# Redesigning a minibinder for a MarR-type protein

The starting design is a helical minibinder of 82 residues that rests its first two helices, and the loop between them, against an HTH marR-type domain-containing protein.

Target sequence: MAEHTICLLVKLGQVAFRIAEDGIGGTGLRVRHYSVLQALADNGAMPQLALGSFLRIDPATMVTSLDDLERAGYAERTRDPQDRRRYAVDITAEGRKVLARLNRTLVDLDGEILADLGTTERQSLHVLLDGLAGSPALTSLFDTVREQNGGKRA

Starting binder: SKEAVLAELEREADRLFRRHEAGAKRSSLAAQLLFKVRRAIRRFRESGGDDDAAFEALVREARKIFREVERILDRLEERERQ

Predicted complex (target, then binder):
Amino acid sequence: MAEHTICLLVKLGQVAFRIAEDGIGGTGLRVRHYSVLQALADNGAMPQLALGSFLRIDPATMVTSLDDLERAGYAERTRDPQDRRRYAVDITAEGRKVLARLNRTLVDLDGEILADLGTTERQSLHVLLDGLAGSPALTSLFDTVREQNGGKRA
Amino acid sequence: SKEAVLAELEREADRLFRRHEAGAKRSSLAAQLLFKVRRAIRRFRESGGDDDAAFEALVREARKIFREVERILDRLEERERQ
Repeated sequence: MAEHTICLLVKLGQVAFRIAEDGIGGTGLRVRHYSVLQALADNGAMPQLALGSFLRIDPATMVTSLDDLERAGYAERTRDPQDRRRYAVDITAEGRKVLARLNRTLVDLDGEILADLGTTERQSLHVLLDGLAGSPALTSLFDTVREQNGGKRA
Repeated sequence: SKEAVLAELEREADRLFRRHEAGAKRSSLAAQLLFKVRRAIRRFRESGGDDDAAFEALVREARKIFREVERILDRLEERERQ
């Protein structure tokens, strides 16, 4: 019997994450830093808590990740003048430069991890994965499961 | 003007972000929908900001999204009372 699609996604996700971490590591950054920079490049300045929700990253990890990026000069935080506890985050010019370098690295890694697929197959895979990543149904299911697991532990 | 309306949409999105942040429960869907509106506004401004049909489509879609986000937030807040 063929493996279930969800099992393949889990397996490939773990493998891809480790390969991406290794490839990105030369910049001193982690995959989580890349995700933040890419989201800021795509969306513009974002409230810090909303960015965490968007990326599905917990607040403590967001704080640490943003501290790292700010120290490196790749992102900056500004306090909301109407709410001292709320921050907006934006990518800097240097952040855009390192992001471009990271994206070139990731293109090369795509070529390596997808080496057994032809150009048409790679394109089809990307379209399907992009659609899934933006799926409201999948995102809603994740929100539901996260709330149930939080309730279980309490 | 178009820019005045876009600014109002941005303020509405920010108000909904703050409402979402104020609650104990989180929705990745609400965040993603609100950022979809922000991206659409950014793209419209980058395109020159003068296509009337695109402007009206953007406003219509943003209002639909805001209603959906309000429904999500209403449901989260109801669960917090339980």

Helix 1 forms salt bridges with target D80 and R86. The loop meets target D143, R146 and E147, while helix 2 covers a largely hydrophobic patch around target M46 and F54. Residues belong to the binder unless marked as the target's.

All structures and outcomes here come from computation, and no affinity is measured. Each variant is built on and compared with the baseline, the best design so far.

## Q32R + R39K + A53E

In helix 2, Q32 touches target F54 and hydrogen-bonds to target T139, while R39 bonds to target N43. A53, in helix 3, has no lasting contact. What follows from changing all three?

Result: The variant is predicted to be tolerated, about level with the baseline, which stays. R32 bonds to the backbone of target F54 but nears the positive target R56, and K39 only grazes the surface. Gains and losses may cancel.

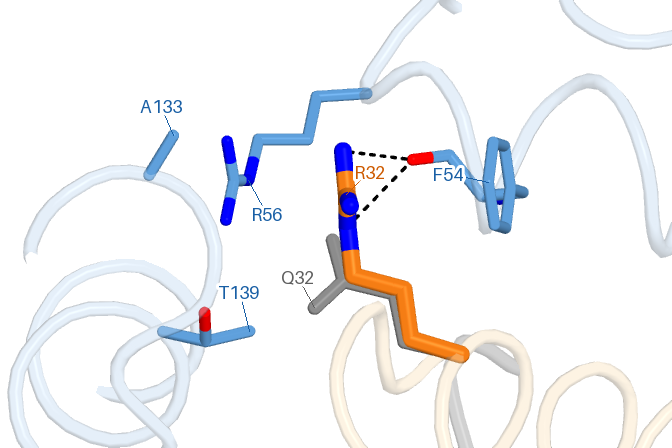
Q32R, with the old side chain gray, the new one orange, and target F54, R56 and T139 blue. Only one of the repeated predictions is pictured each time, with dashes for its possible hydrogen bonds; the discussion ignores those that don't recur across predictions.

## S28N + R39F

S28 begins helix 2, hydrogen-bonding to target S53, D143 and R146, and R39 lies against target D42 and N43. How do asparagine and phenylalanine fare?

Result: The pair is predicted to be severely damaging, and no reliable binding arrangement emerges. Asparagine may crowd the serine's site, and phenylalanine cannot supply arginine's hydrogen bond.

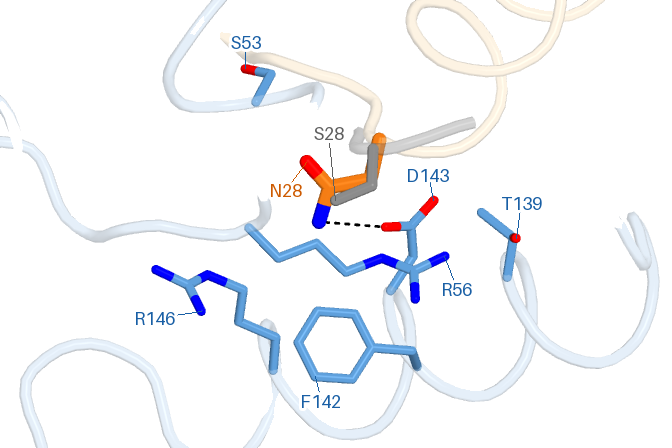
S28N among target S53, D143 and R146.

## K25H + S27D

In the loop, K25 forms a salt bridge with target E147, and S27 hydrogen-bonds to target D143. What happens when the loop becomes more negative?

Result: The effect is predicted to be very damaging, leaving the binder's placement uncertain. Repulsion between D27 and target D143 is a plausible cause.

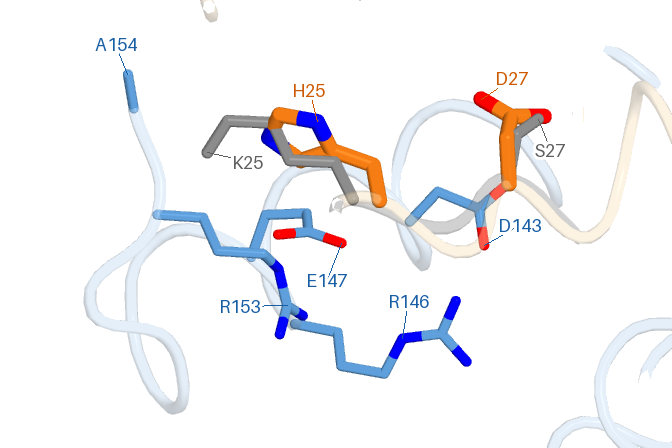
K25H and S27D near target D143, R146 and E147.

## K25Y + Q32R + F35M

K25 pairs with target E147, Q32 touches target F54, and F35 in helix 2 nestles against target N43, M46, P47, A50 and F54. How do these replacements compare?

Result: This combination is predicted to be damaging. No dependable structure shows why, though losing the broad F35 ring may contribute.

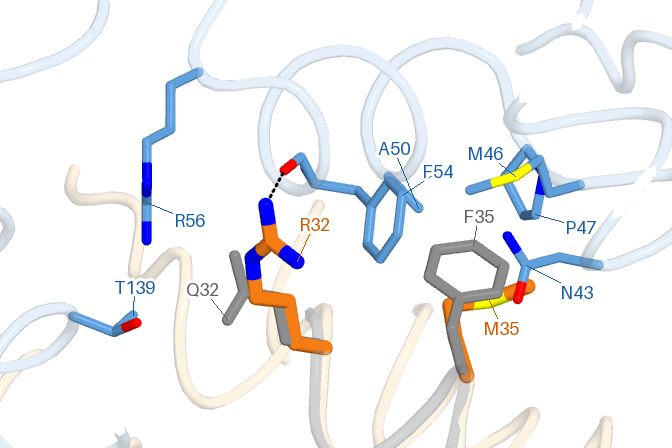
F35M and Q32R beside target M46, F54 and R56.

## R18L + R39M

R18 in helix 1 forms a salt bridge with target D80, and R39 bonds to target N43. What if both become hydrophobic?

Result: The swap is predicted to be severely damaging, with no settled placement. Neither new side chain can replace those polar links, which may explain the loss.

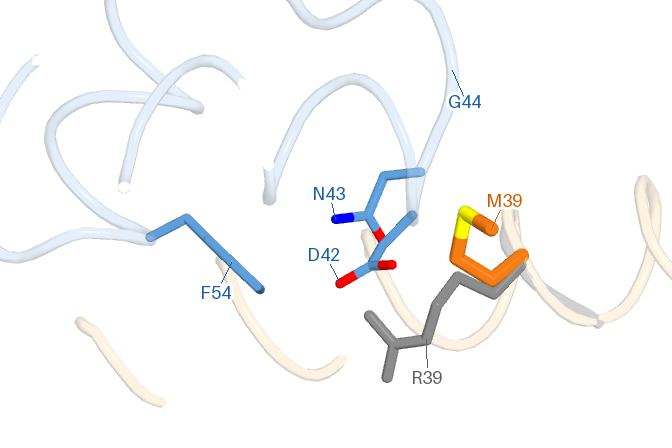
R39M, overlaid on the baseline's pose, near target D42 and N43.

## D14E + H20I + R26L

In helix 1, D14 pairs with target R86 and H20 brushes target S53. The loop's R26 makes a backbone hydrogen bond to target R146. What do a longer acid and two hydrophobic residues do?

Result: Together they are predicted to be damaging. The complex is too uncertain for contacts to explain it.

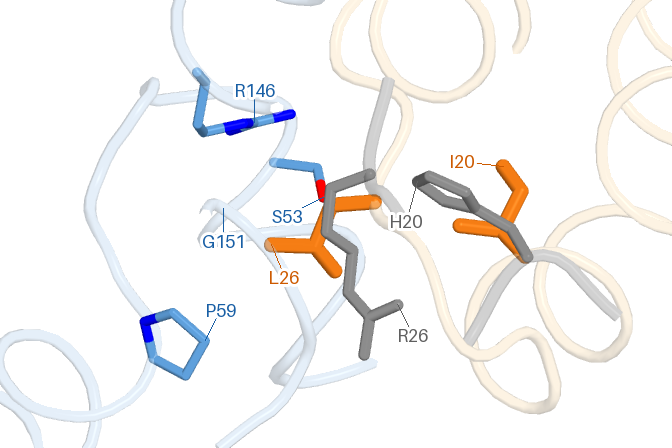
R26L and H20I near target S53 and R146.

## Q32R + R39K + L76D

Q32 bonds to target T139 and R39 to target N43, while L76 in helix 3 has no stable contact. How do Q32R and R39K behave alongside aspartate at 76?

Result: This variant is predicted to be strongly advantageous and becomes the baseline. R32 again bonds to the backbone of target F54, and R26 gains contacts with target L49 and S53. Having L76D in place of A53E is the only difference from the first variant. D76 makes no stable contact, so any benefit from it is probably indirect.

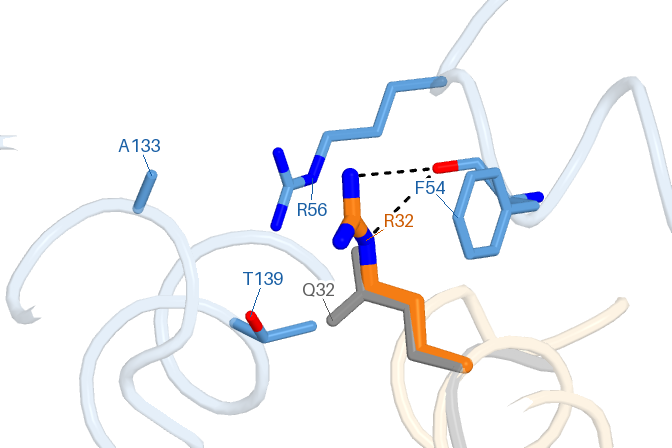
Q32R beside target F54, R56 and T139.

## F35K + K39Q

F35 covers the patch around target M46 and F54, while K39 skims target D42 and N43. How do lysine and glutamine serve here?

Result: They are predicted to be highly damaging, and the binder finds no clear position. Putting a charge on a hydrophobic patch is the likelier cause.

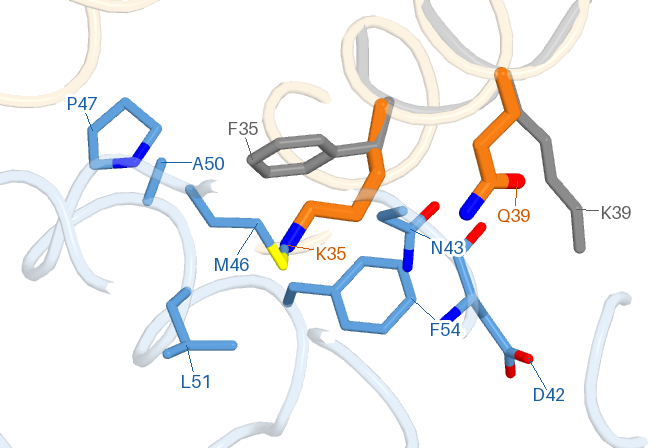
F35K and K39Q, overlaid on the baseline's pose, near target N43, M46 and F54.

## D14E + R26H + R32Q

D14 pairs with target R86, R26 touches target L49 and S53, and R32 bonds to target F54. What if glutamine returns to 32 as the other two change?

Result: The set is predicted to be very damaging, although Q32 regains its bond to target T139. E14 keeps the salt bridge but approaches the negative target D80, and H26 loses the packing against target L49. Either could be costly.

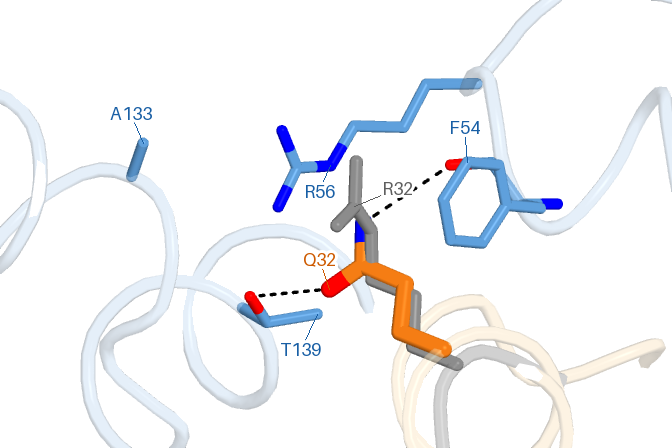
R32Q beside target F54, R56 and T139.

## R26L + S27K + R32E

R26 leans on target L49, S27 bonds to target D143, and R32 sits near target R56. What comes of rearranging the charges?

Result: The rearrangement is predicted to be severely damaging. Without a trustworthy structure, the cause stays open.

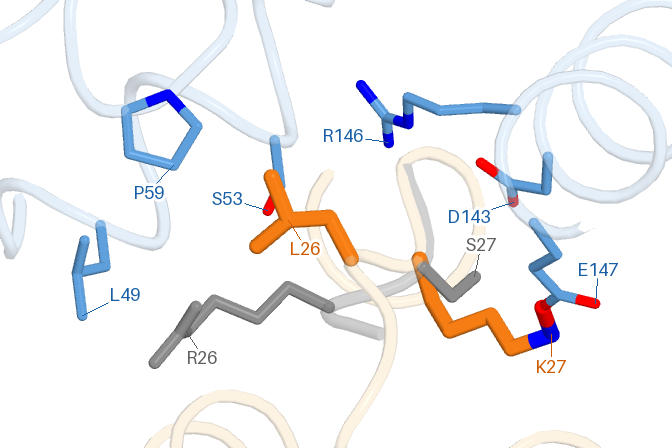
R26L and S27K near target L49, S53 and D143.

## F17M + K25Y

F17 in helix 1 rests on target A50, and K25 forms its salt bridge with target E147. What happens when one position loses a ring and the other gains one?

Result: The pair is predicted to be advantageous and joins the baseline. M17 still touches target A50. Y25 lies against target E147 and makes a backbone bond to target R146, while H20 now engages target A50 and S53. A closer fit may outweigh the lost salt bridge, but neither change earns the credit alone.

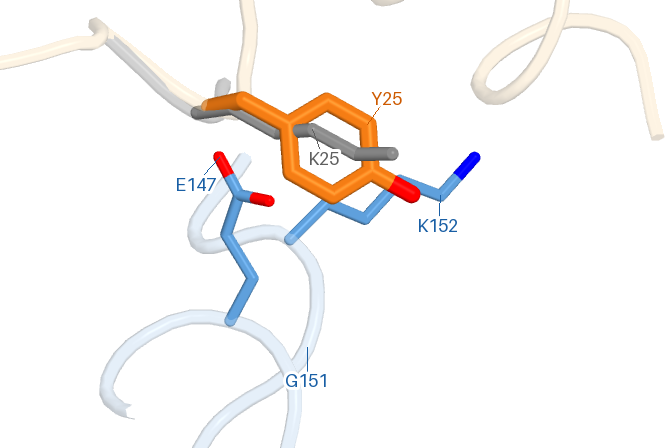
K25Y beside target E147, G151 and K152.

## L29M + F35N

In helix 2, L29 presses against target P136 and T139, and F35 against the patch around target F54. How do methionine and asparagine compare?

Result: This variant is predicted to be highly damaging, and its placement is unresolved. Asparagine is probably too small and polar to replace the ring.

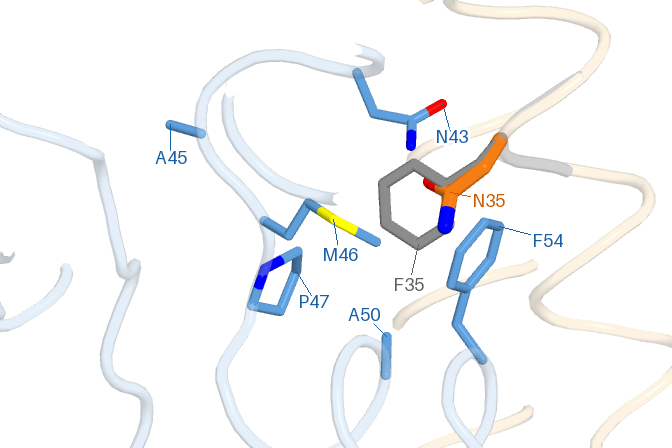
F35N, overlaid on the baseline's pose, near target M46, P47 and F54.

## F35Q + R42H

F35 sits on that same patch, and R42, farther along helix 2, bonds to the backbone of target D42 and N43. What about glutamine and histidine?

Result: These changes are predicted to be very damaging, with no convincing complex. Glutamine likely sacrifices hydrophobic packing, and histidine may lack arginine's reach.

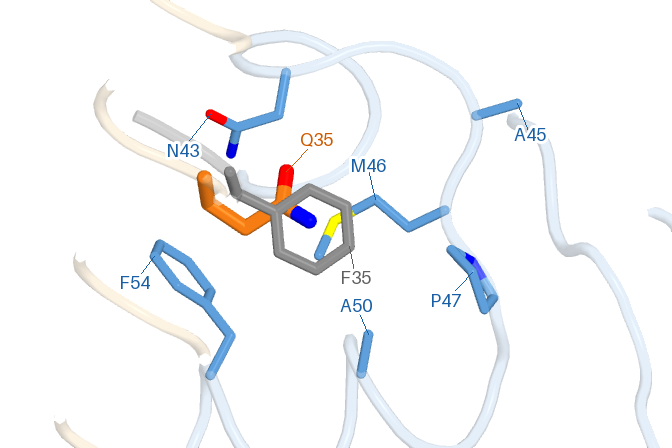
F35Q among target M46, A50 and F54.

## M17F + Y25R + R32E

M17 touches target A50, Y25 lies against target E147, and R32 bonds to target F54 near target R56. What if phenylalanine returns while 25 and 32 take charges opposite to their target neighbours?

Result: Although both salt bridges form, the variant is predicted to be severely damaging. E32 lacks the bond to the backbone of target F54, and H20 loses its contacts. Those interactions may matter more than charge pairing.

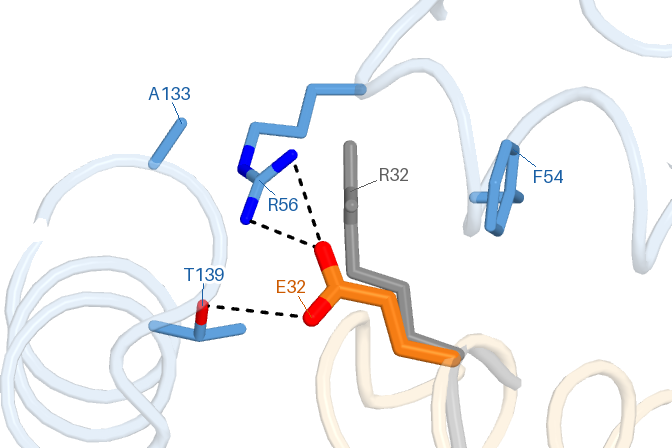
R32E beside target F54, R56 and T139.

## S28E + R79K

S28 bonds to target S53 and D143, and R79 in helix 3 pairs with target E147. How do glutamate and lysine fare?

Result: The combination is predicted to be highly damaging. K79 keeps the salt bridge. E28 gains one with target R56, but loses the bond to target S53 and sits near the negative target D143, making it the likelier cause.

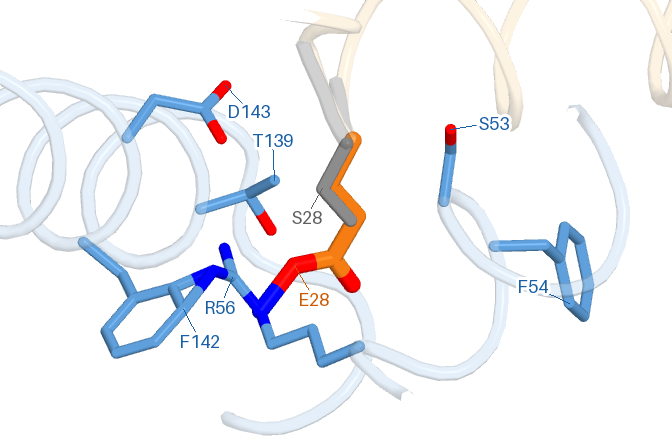
S28E among target S53, R56 and D143.

## H20N + F35L + D76E

H20 contacts target A50 and S53, F35 spans the hydrophobic patch, and D76 lies near target E147. What do fairly conservative replacements do?

Result: Even these are predicted to be very damaging. L35 reaches only target M46 and F54, N20 scarcely meets target S53, and E76 stays near target E147. Reduced surface coverage is a likely reason.

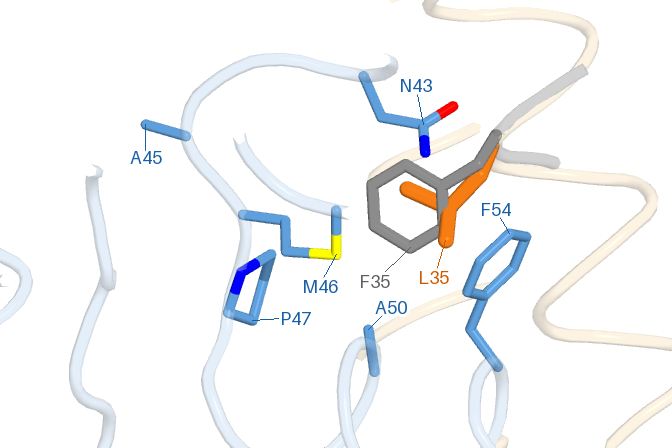
F35L among target M46, P47, A50 and F54.

## E21Q + D76K + E80R

E21 in helix 1 touches target P47 and L49 and pairs with target R86. In helix 3, D76 neighbours target E147, and E80 has no lasting contact. What happens without these acids?

Result: Replacing them is predicted to be severely damaging, and the binder's position becomes unclear. Losing the salt bridge to target R86 may contribute.

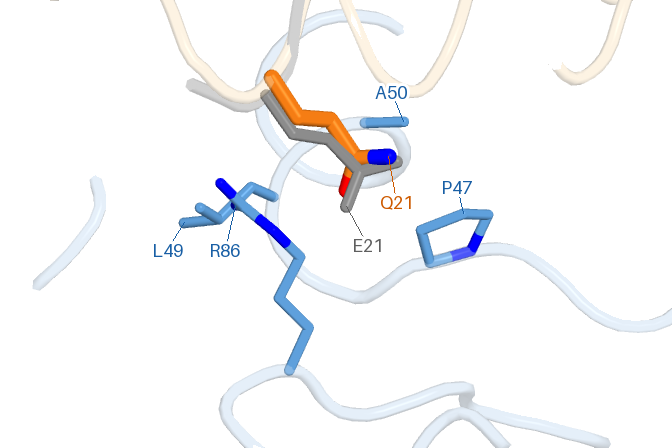
E21Q beside target P47, L49 and R86.

## The final design and what the target wants

The best design carries F17M + K25Y + Q32R + R39K + L76D. Its interface is modelled with confidence and is predicted to be far better than the starting one.

Final binder: SKEAVLAELEREADRLMRRHEAGAYRSSLAARLLFKVRKAIRRFRESGGDDDAAFEALVREARKIFREVERILDRDEERERQ

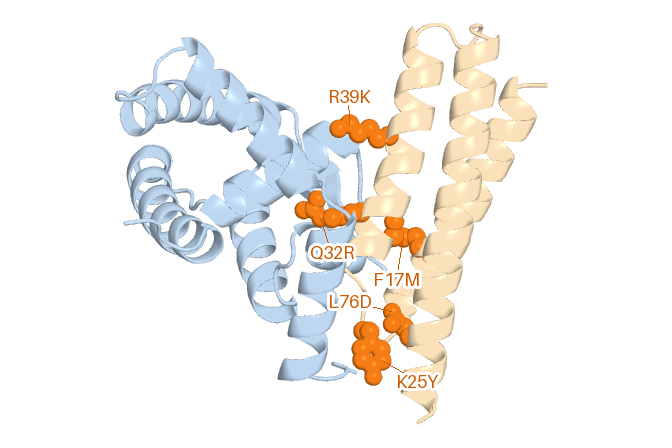
The final complex, with the target pale blue, the binder pale orange, and side chains that differ from the start as orange spheres.

Because changes come in groups, preferences at single positions are inferences. In helix 2, the predictions favor phenylalanine at 35 over the patch around target M46 and F54: every variant with a smaller, polar or charged replacement does worse. They also favor a small serine at 28, leucine at 29, and arginines at 32 and 42 that reach the target's backbone.

In helix 1, the favored pattern keeps the acidic D14 and E21 facing target R86 and the basic R18 facing target D80, with M17 and H20 against target A50. In the loop, it places the aromatic Y25 on target E147, the long R26 on target L49, and the small, polar S27 by target D143.

The predictions argue against putting acids at 27 or 28, beside target D143, and against removing the salt bridges of helix 1. A new salt bridge is no guarantee of better predicted binding, especially when packing or hydrogen bonds to the target's backbone are lost along the way.